# Nanobody substitutions against the cell division protein SepF

The target is cell division protein SepF from Fusobacteriaceae: MVADNNNVDIVFLKPSKFEDCVICAKYIKEDKIVNMNLSQLDDKDSRRVLDYVAGAIFITKADIVNVGNRIFCSVPVNKSFLNETDRESVRDYETEEEIIRG

The starting nanobody, numbered sequentially along its chain, is: QVQLVESGGGVVQPGRSLRLSCAASGFTFDFFSMGWYRQAPGKQRELVASIAALMGTTNYADSVKGRFTISRDNSKNTMYLQMNSLKPEDTAVYYCARSNSISGVSLSSVDKWGQGTQVTVSS

Folding the sequences together gives this model.
């Protein structure tokens, strides 16, 4: 982990226990993009971590995106994102208009 | 594999009720927000109702508030839409949608669609 986070926009975390949720919430409250890899936790503790950080995202109005494989990314309200992990979800549109979705 | 299968559509008279079901498989249902979209002929697909992952916060289109109720049963991996006081303008194909946002559903967050079930409200 880099010691100075004043210029850091994105944080990657891999909690090994429920109590690491405090660190996740800290960076969410700082309006960082927070990638949380919950693969070391079982479903029960993963749910507990997500429930805990839901309070932080309610205050900051961030969105938590489930990117698959127990990986969740918190995105601040003032940032845009595109999730391309399942290409099938975008093919319903008549045309591919990348500029419109920008 | 990830599957969403809608059922419960049909033809009903105005003022009557229908209950739609969306059976989900191939993923951890609890970790995804879910929604119902509908698409009438010649119109764009629109969000009808959504239910968030975890806390289960619901949201509804203005046109269905007070008439439709979304719910989920995580033990059965199934989402429901109870549609009361149906109107001709509710006629559409209804789609189950899985969202990768744990707080809600938008077109940009939907990553899996069902095949749709037809609802027709006519006398």
């Amino acid at each position: 982990m880099v010691a100075d986070n004043n210029n850091v926009d994105i944080v990657f975390l891999k909690p090994s226990k429920f109590e690491d949720c405090v660190i996740c919430a800290k960076y969410i409250k700082e309006d960082k993009i927070v990638n949380m890899n919950l693969s070391q936790l079982d479903d029960k503790d993963s749910r507990r971590v997500l429930d805990y950080v839901a309070g932080a995202i309610f205050i900051t109005k961030a969105d938590i995106v489930n990117v698959g494989n127990r990986i969740f990314c918190s995105v601040p309200v003032n940032k845009s994102f595109l999730n391309e992990t399942d290409r099938e979800s975008v093919r319903d549109y008549e045309t591919e208009e990348e500029i419109i979705r920008g | 594999q990830v599957q969403l299968v809608e059922s419960g559509g049909g033809v009903v008279q105005p003022g009557r009720s229908l209950r739609l079901s969306c059976a989900a498989s191939g993923f951890t249902f609890d970790f995804f927000s879910m929604g119902w979209y509908r698409q009438a002929p010649g119109k764009q697909r629109e969000l009808v109702a959504s239910i968030a992952a975890l806390m289960g916060t619901t949201n509804y289109a203005d046109s269905v508030k007070g008439r439709f109720t979304i719910s989920r049963d995580n033990s059965k991996n199934t989402m429901y839409l109870q549609m009361n006081s149906l109107k001709p303008e509710d006629t559409a194909v209804y789609y189950c949608a899985r969202s990768n946002s744990i707080s809600g559903v938008s077109l940009s967050s939907v990553d899996k669609w069902g095949q749709g079930t037809q609802v027709t409200v006519s006398s």

All structures and binding effects here are computed rather than measured.

1. With L54Y introduced in CDR2, the binder's predicted affinity falls. Leu54 rests against Leu50 in a target helix, whereas the tyrosine mutant cannot be placed on the target with confidence. A larger, more polar ring may be a poor fit for this hydrophobic spot. The starting sequence remains the working design.

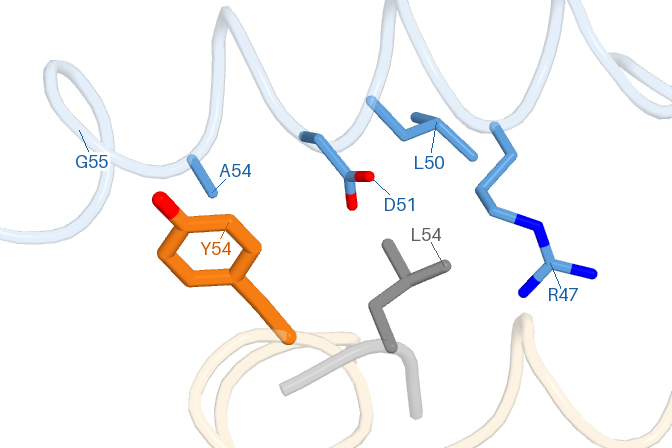
L54Y near target Leu50, Asp51 and Ala54, with the old side chain in gray, the new one in orange and target residues in blue. Each close-up shows one of several predicted models, with close polar atoms joined by dashes; a bond that most other predictions lack is treated as absent in the text.

2. For F31I in CDR1, the computed call is weaker binding. Phe31 nestles among target Asp43, Ser46, Arg47, Leu50 and Phe72, and makes a backbone hydrogen bond to target Asn66. Isoleucine yields no reliable model of the complex, perhaps because a short, branched side chain cannot cover the same surface as a flat ring.

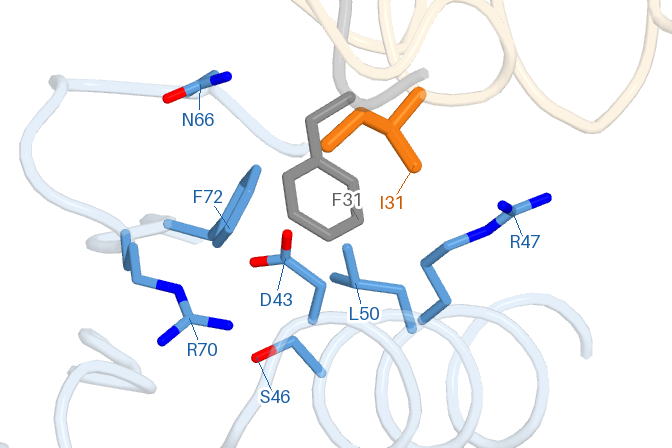
F31I among target Asp43, Ser46, Arg47, Leu50 and Phe72.

3. For the F31L mutant, binding is expected to deteriorate. The ring's contacts with the target's helix and Phe72 again give way to an uncertain placement. Leucine branches farther from the backbone than isoleucine, so the problem is more likely the missing ring than the branch point.

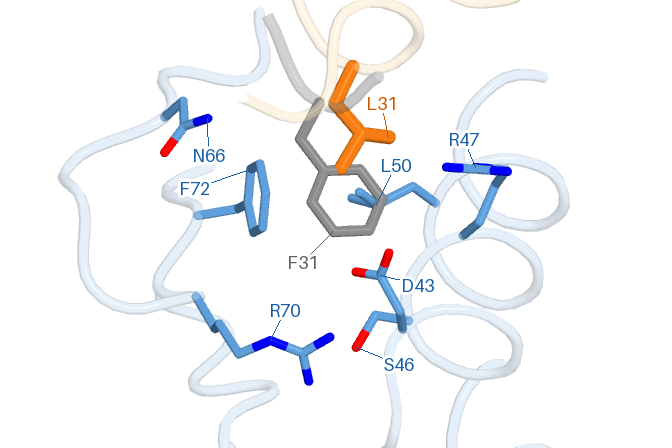
F31L with target Arg47, Leu50, Asn66 and Phe72.

4. The mutant combining F31Y with S101Y in CDR3 shows reduced predicted binding. Tyrosine adds a hydroxyl to the closely surrounded ring at 31, and much more bulk at 101, where serine hydrogen-bonds to target Asp63. The new complex is too uncertain to interpret, and either substitution could be responsible.

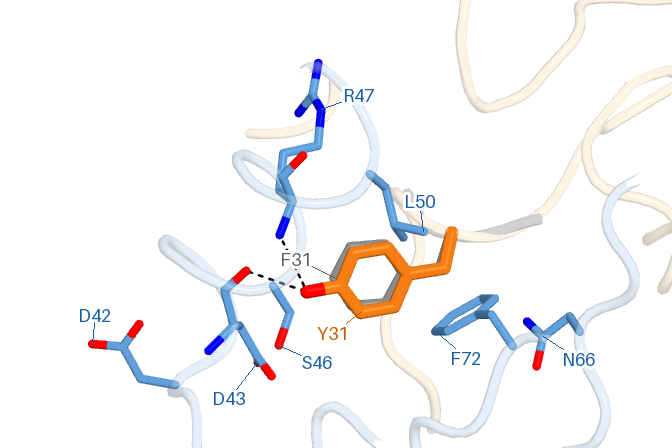
F31Y with target Asp42, Asp43, Ser46 and Phe72.

5. The prediction flags F32R in CDR1 as a possible affinity loss. Phe32 lies against Asn66 on a target strand, but with arginine no dependable binding mode emerges. A flexible, charged chain may be a poor replacement for a rigid aromatic face.

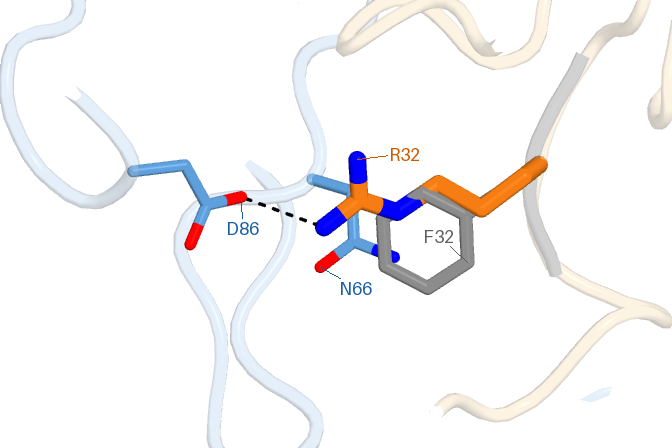
F32R beside target Asn66 and Asp86.

6. With D111I introduced in CDR3, modelled affinity drops. Asp111 has no consistent partner on the target, yet the isoleucine mutant lacks a trustworthy pose. The contacts do not explain this, though the aspartate might support the loop's shape. The working design is still the starting sequence.

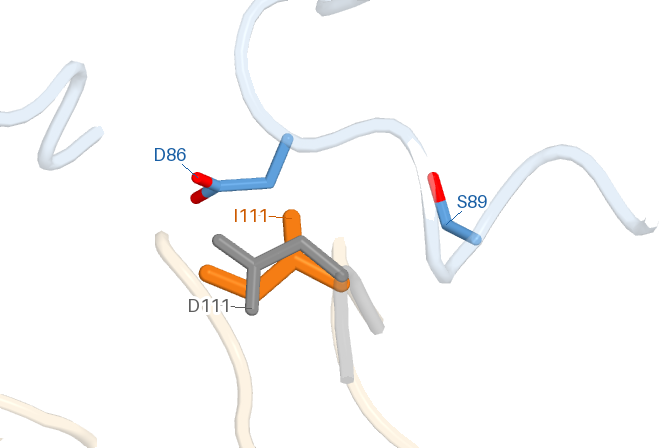
D111I with target Asp86 and Ser89.

7. For D30Q in CDR1, the computed call is stronger binding. Asp30 forms a salt bridge with target Arg47, while the neutral glutamine lies against that arginine instead. The binder also shifts, and its Lys112 gains a salt bridge with target Glu88. The benefit may come from this wider rearrangement as much as from the local contact. D30Q joins the working design.

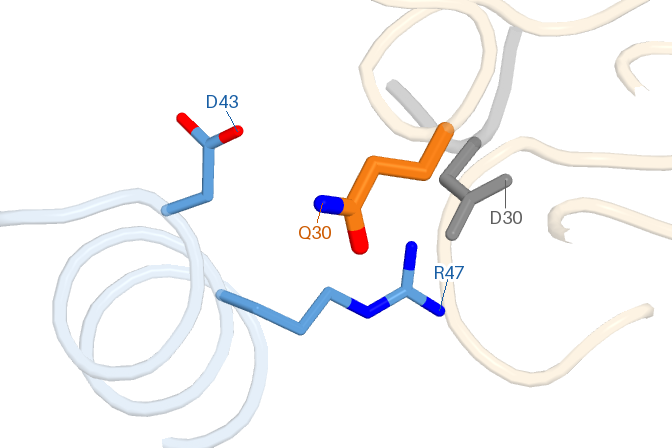
D30Q beside target Asp43 and Arg47.

8. For the S106E mutant in CDR3, binding is predicted to weaken. Neither serine nor glutamate keeps a hold on the target here. Binder Leu54 even gains a contact with target Ile57, so the contacts leave the loss unexplained. The substitution is dropped.

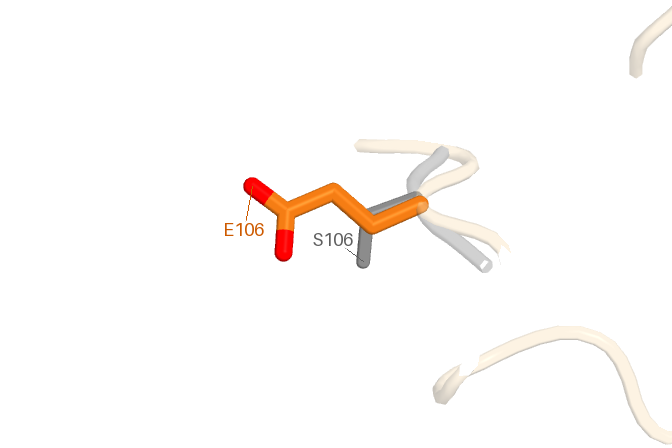
S106E, with no target residue close enough to be drawn.

9. The S106F mutant shows improved predicted binding. Like serine, phenylalanine makes no lasting target contact. Elsewhere in CDR3, Asn100 trades its packing against target Val65 for Asn66 and gains a hydrogen bond to target Asp86. This suggests an indirect effect on how the loop sits. The working design now carries D30Q and S106F.

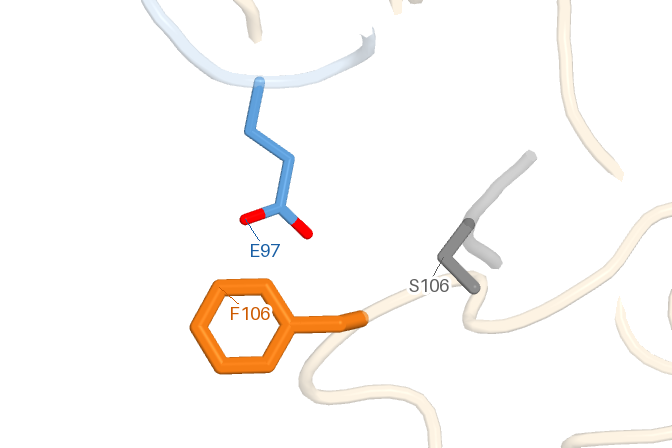
S106F with target Glu97, the old binder laid onto the new pose.

10. The prediction flags Q30K as a possible affinity loss, and a large one. In the working design, Gln30 touches target Arg47 and makes a backbone hydrogen bond to it. Lysine keeps both interactions and also reaches target Asp43 as the binder shifts. Its positive charge beside the arginine plausibly costs more than the added contact returns, and Gln30 stays.

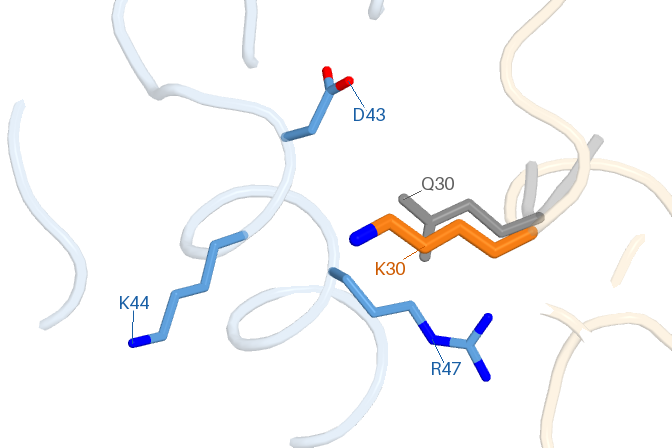
Q30K with target Asp43, Lys44 and Arg47.

11. With F106H and K112L introduced together in CDR3, computed affinity falls sharply. Position 106 has no regular target partner before or after, while Leu112 cannot form the lysine's salt bridge with target Glu88. The binder moves, and its Gln30 stops packing against target Arg47. Binder Asn100 returns to target Val65, losing its packing against Asn66 and its hydrogen bond to Asp86. This mutant alone cannot divide the blame between the substitutions.

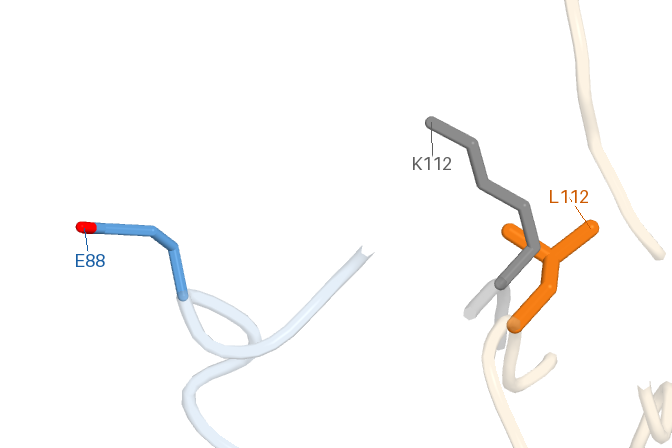
K112L beside target Glu88.

12. For F31L, now made alongside Gln30 and Phe106, the computed call is far weaker binding. Phe31 still sits between the target's helix and Phe72 in the working design, and leucine once more leaves the binder without a convincing placement. The substitutions adopted elsewhere apparently cannot compensate for losing the ring.

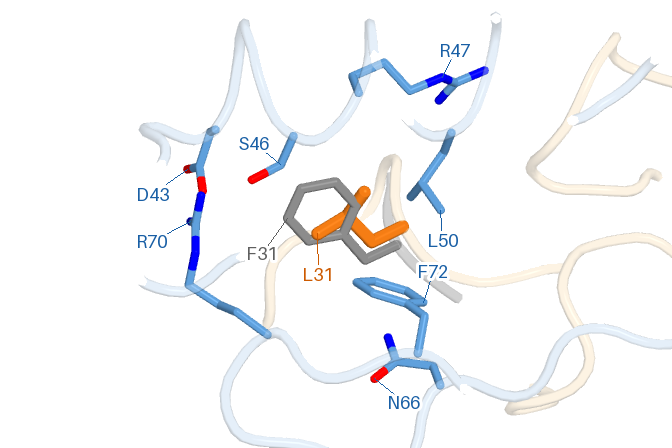
F31L among target Asp43, Ser46, Arg47, Leu50 and Phe72.

13. For F106H alone, binding is expected to deteriorate. Neither ring engages the target steadily. Binder Arg98 gains a salt bridge with target Asp86, but Asn100 loses its hydrogen bond to that residue and its packing against target Asn66, and Gln30 no longer packs against target Arg47. The more hydrophobic phenylalanine may hold the loop in a more favorable position, and it stays. The loss is milder than in mutant 11, which suggests that K112L does harm of its own there.

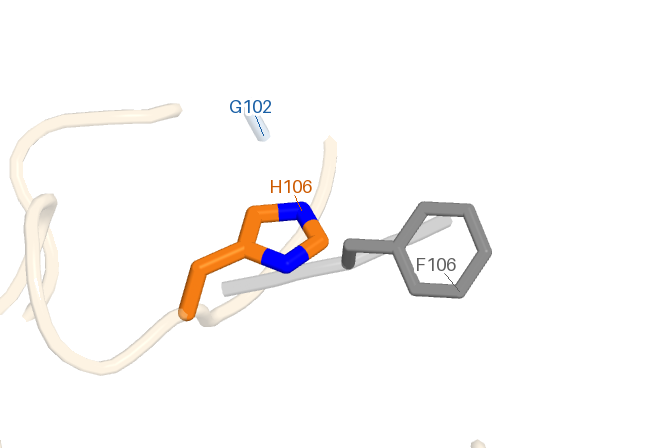
F106H with target Gly102, the old binder laid onto the new pose.

14. The mutant combining F31H with L107K in CDR3 shows greatly reduced predicted binding. His31 keeps the backbone hydrogen bond to target Asn66 and the contact with Phe72, but loses the target's helix residues Asp43, Ser46, Arg47 and Leu50. Neither leucine nor lysine at 107 makes a persistent contact, and binder Asn100 loses its hydrogen bond to target Asp86. The smaller, more polar ring is a likely contributor, although its effect is not separated from that of the lysine.

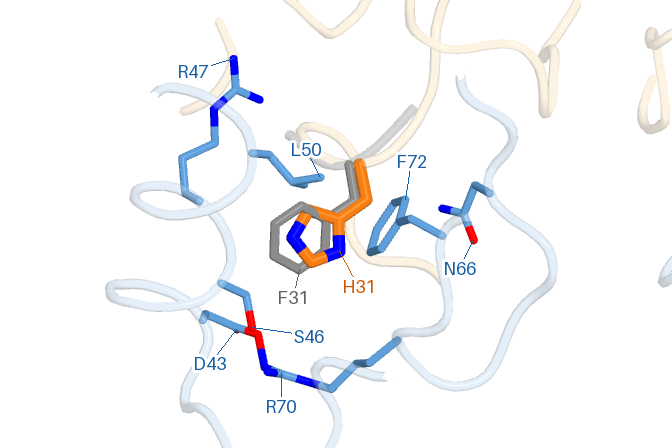
F31H with target Arg47, Leu50, Asn66 and Phe72.

15. The prediction flags I102L with L107I, both in CDR3, as a possible affinity gain. Leu102 keeps isoleucine's packing against target Leu50, Ile64 and Phe72, along with the backbone-to-backbone hydrogen bond to Ile64, and also reaches target Asn66. Ile107 meets target Val90, where leucine had no stable contact. The pose shifts, and binder Asn100 gives up its packing against target Asn66 and its hydrogen bond to Asp86. Both substitutions change only branching, so a better shape fit is the likely reason, though neither can be credited alone. Both enter the working design.

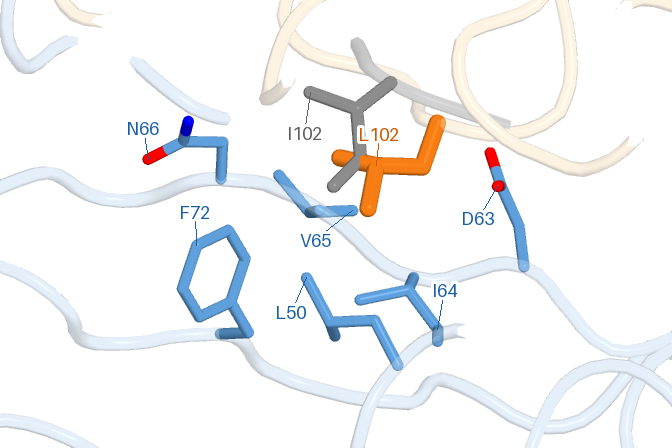
I102L among target Leu50, Ile64, Asn66 and Phe72.

16. With F31W and I107W introduced, predicted affinity falls. Trp31 retains the contacts of phenylalanine, but Trp107 loses the contact with target Val90. Binder Gln30 also exchanges its packing against target Arg47 for a hydrogen bond. Either tryptophan may be too bulky for its site, and neither is kept.

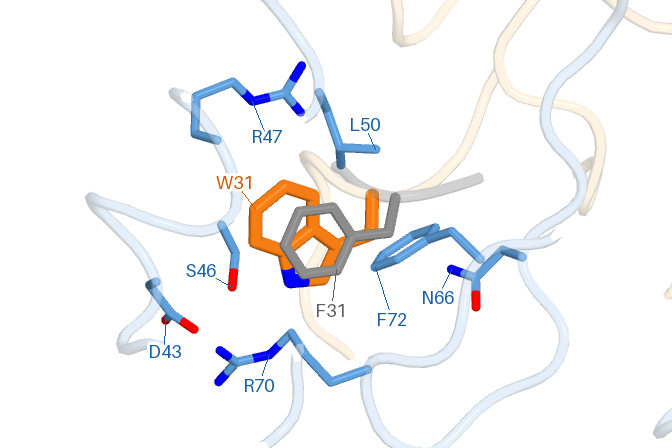
F31W among target Asp43, Ser46, Arg47, Leu50 and Phe72.

The best design overall is mutant 15, which carries D30Q, I102L, S106F and L107I. It is predicted to bind far better than the starting nanobody, and its interface is modelled with confidence.

Its sequence is: QVQLVESGGGVVQPGRSLRLSCAASGFTFQFFSMGWYRQAPGKQRELVASIAALMGTTNYADSVKGRFTISRDNSKNTMYLQMNSLKPEDTAVYYCARSNSLSGVFISSVDKWGQGTQVTVSS

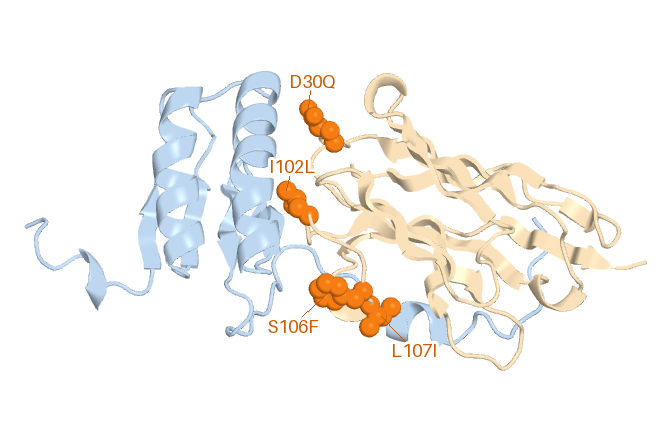
The final complex, with the target in pale blue, the binder in pale orange and the side chains that differ from the start as orange spheres.

Against SepF, the predictions favor a binder that covers the hydrophobic patch around target Leu50 and Phe72 with Phe31 and an aliphatic side chain at 102. The best combination tried pairs Leu102 with Ile107, which reaches target Val90. Along the target's strand, binder Asn100 and Leu102 pair their backbones with Asn66 and Ile64. The small, polar Ser101 and Ser103 hydrogen-bond to target Asp63, and the aromatic Phe32 covers target Asn66. In CDR2, Leu54 and Met55 lay hydrophobic side chains against the target's helix around its Ala54, while framework Arg45 meets target Tyr93.

Around this core, the predictions favor neutral glutamine at 30 over aspartate and, by a wide margin, over lysine. They prefer phenylalanine at 106 to serine, glutamate or histidine, apparently for indirect reasons. They also favor keeping the charged Asp111 and Lys112, although neither is among the final model's steady contacts.

The clearest things to avoid are an aliphatic replacement for Phe31 and a positive charge at 30, beside target Arg47. Arginine at 32 and tyrosine at 54 also lower predicted binding. Other rings at 31 appear only in double mutants, all predicted to be weaker, so phenylalanine remains the best-supported choice there.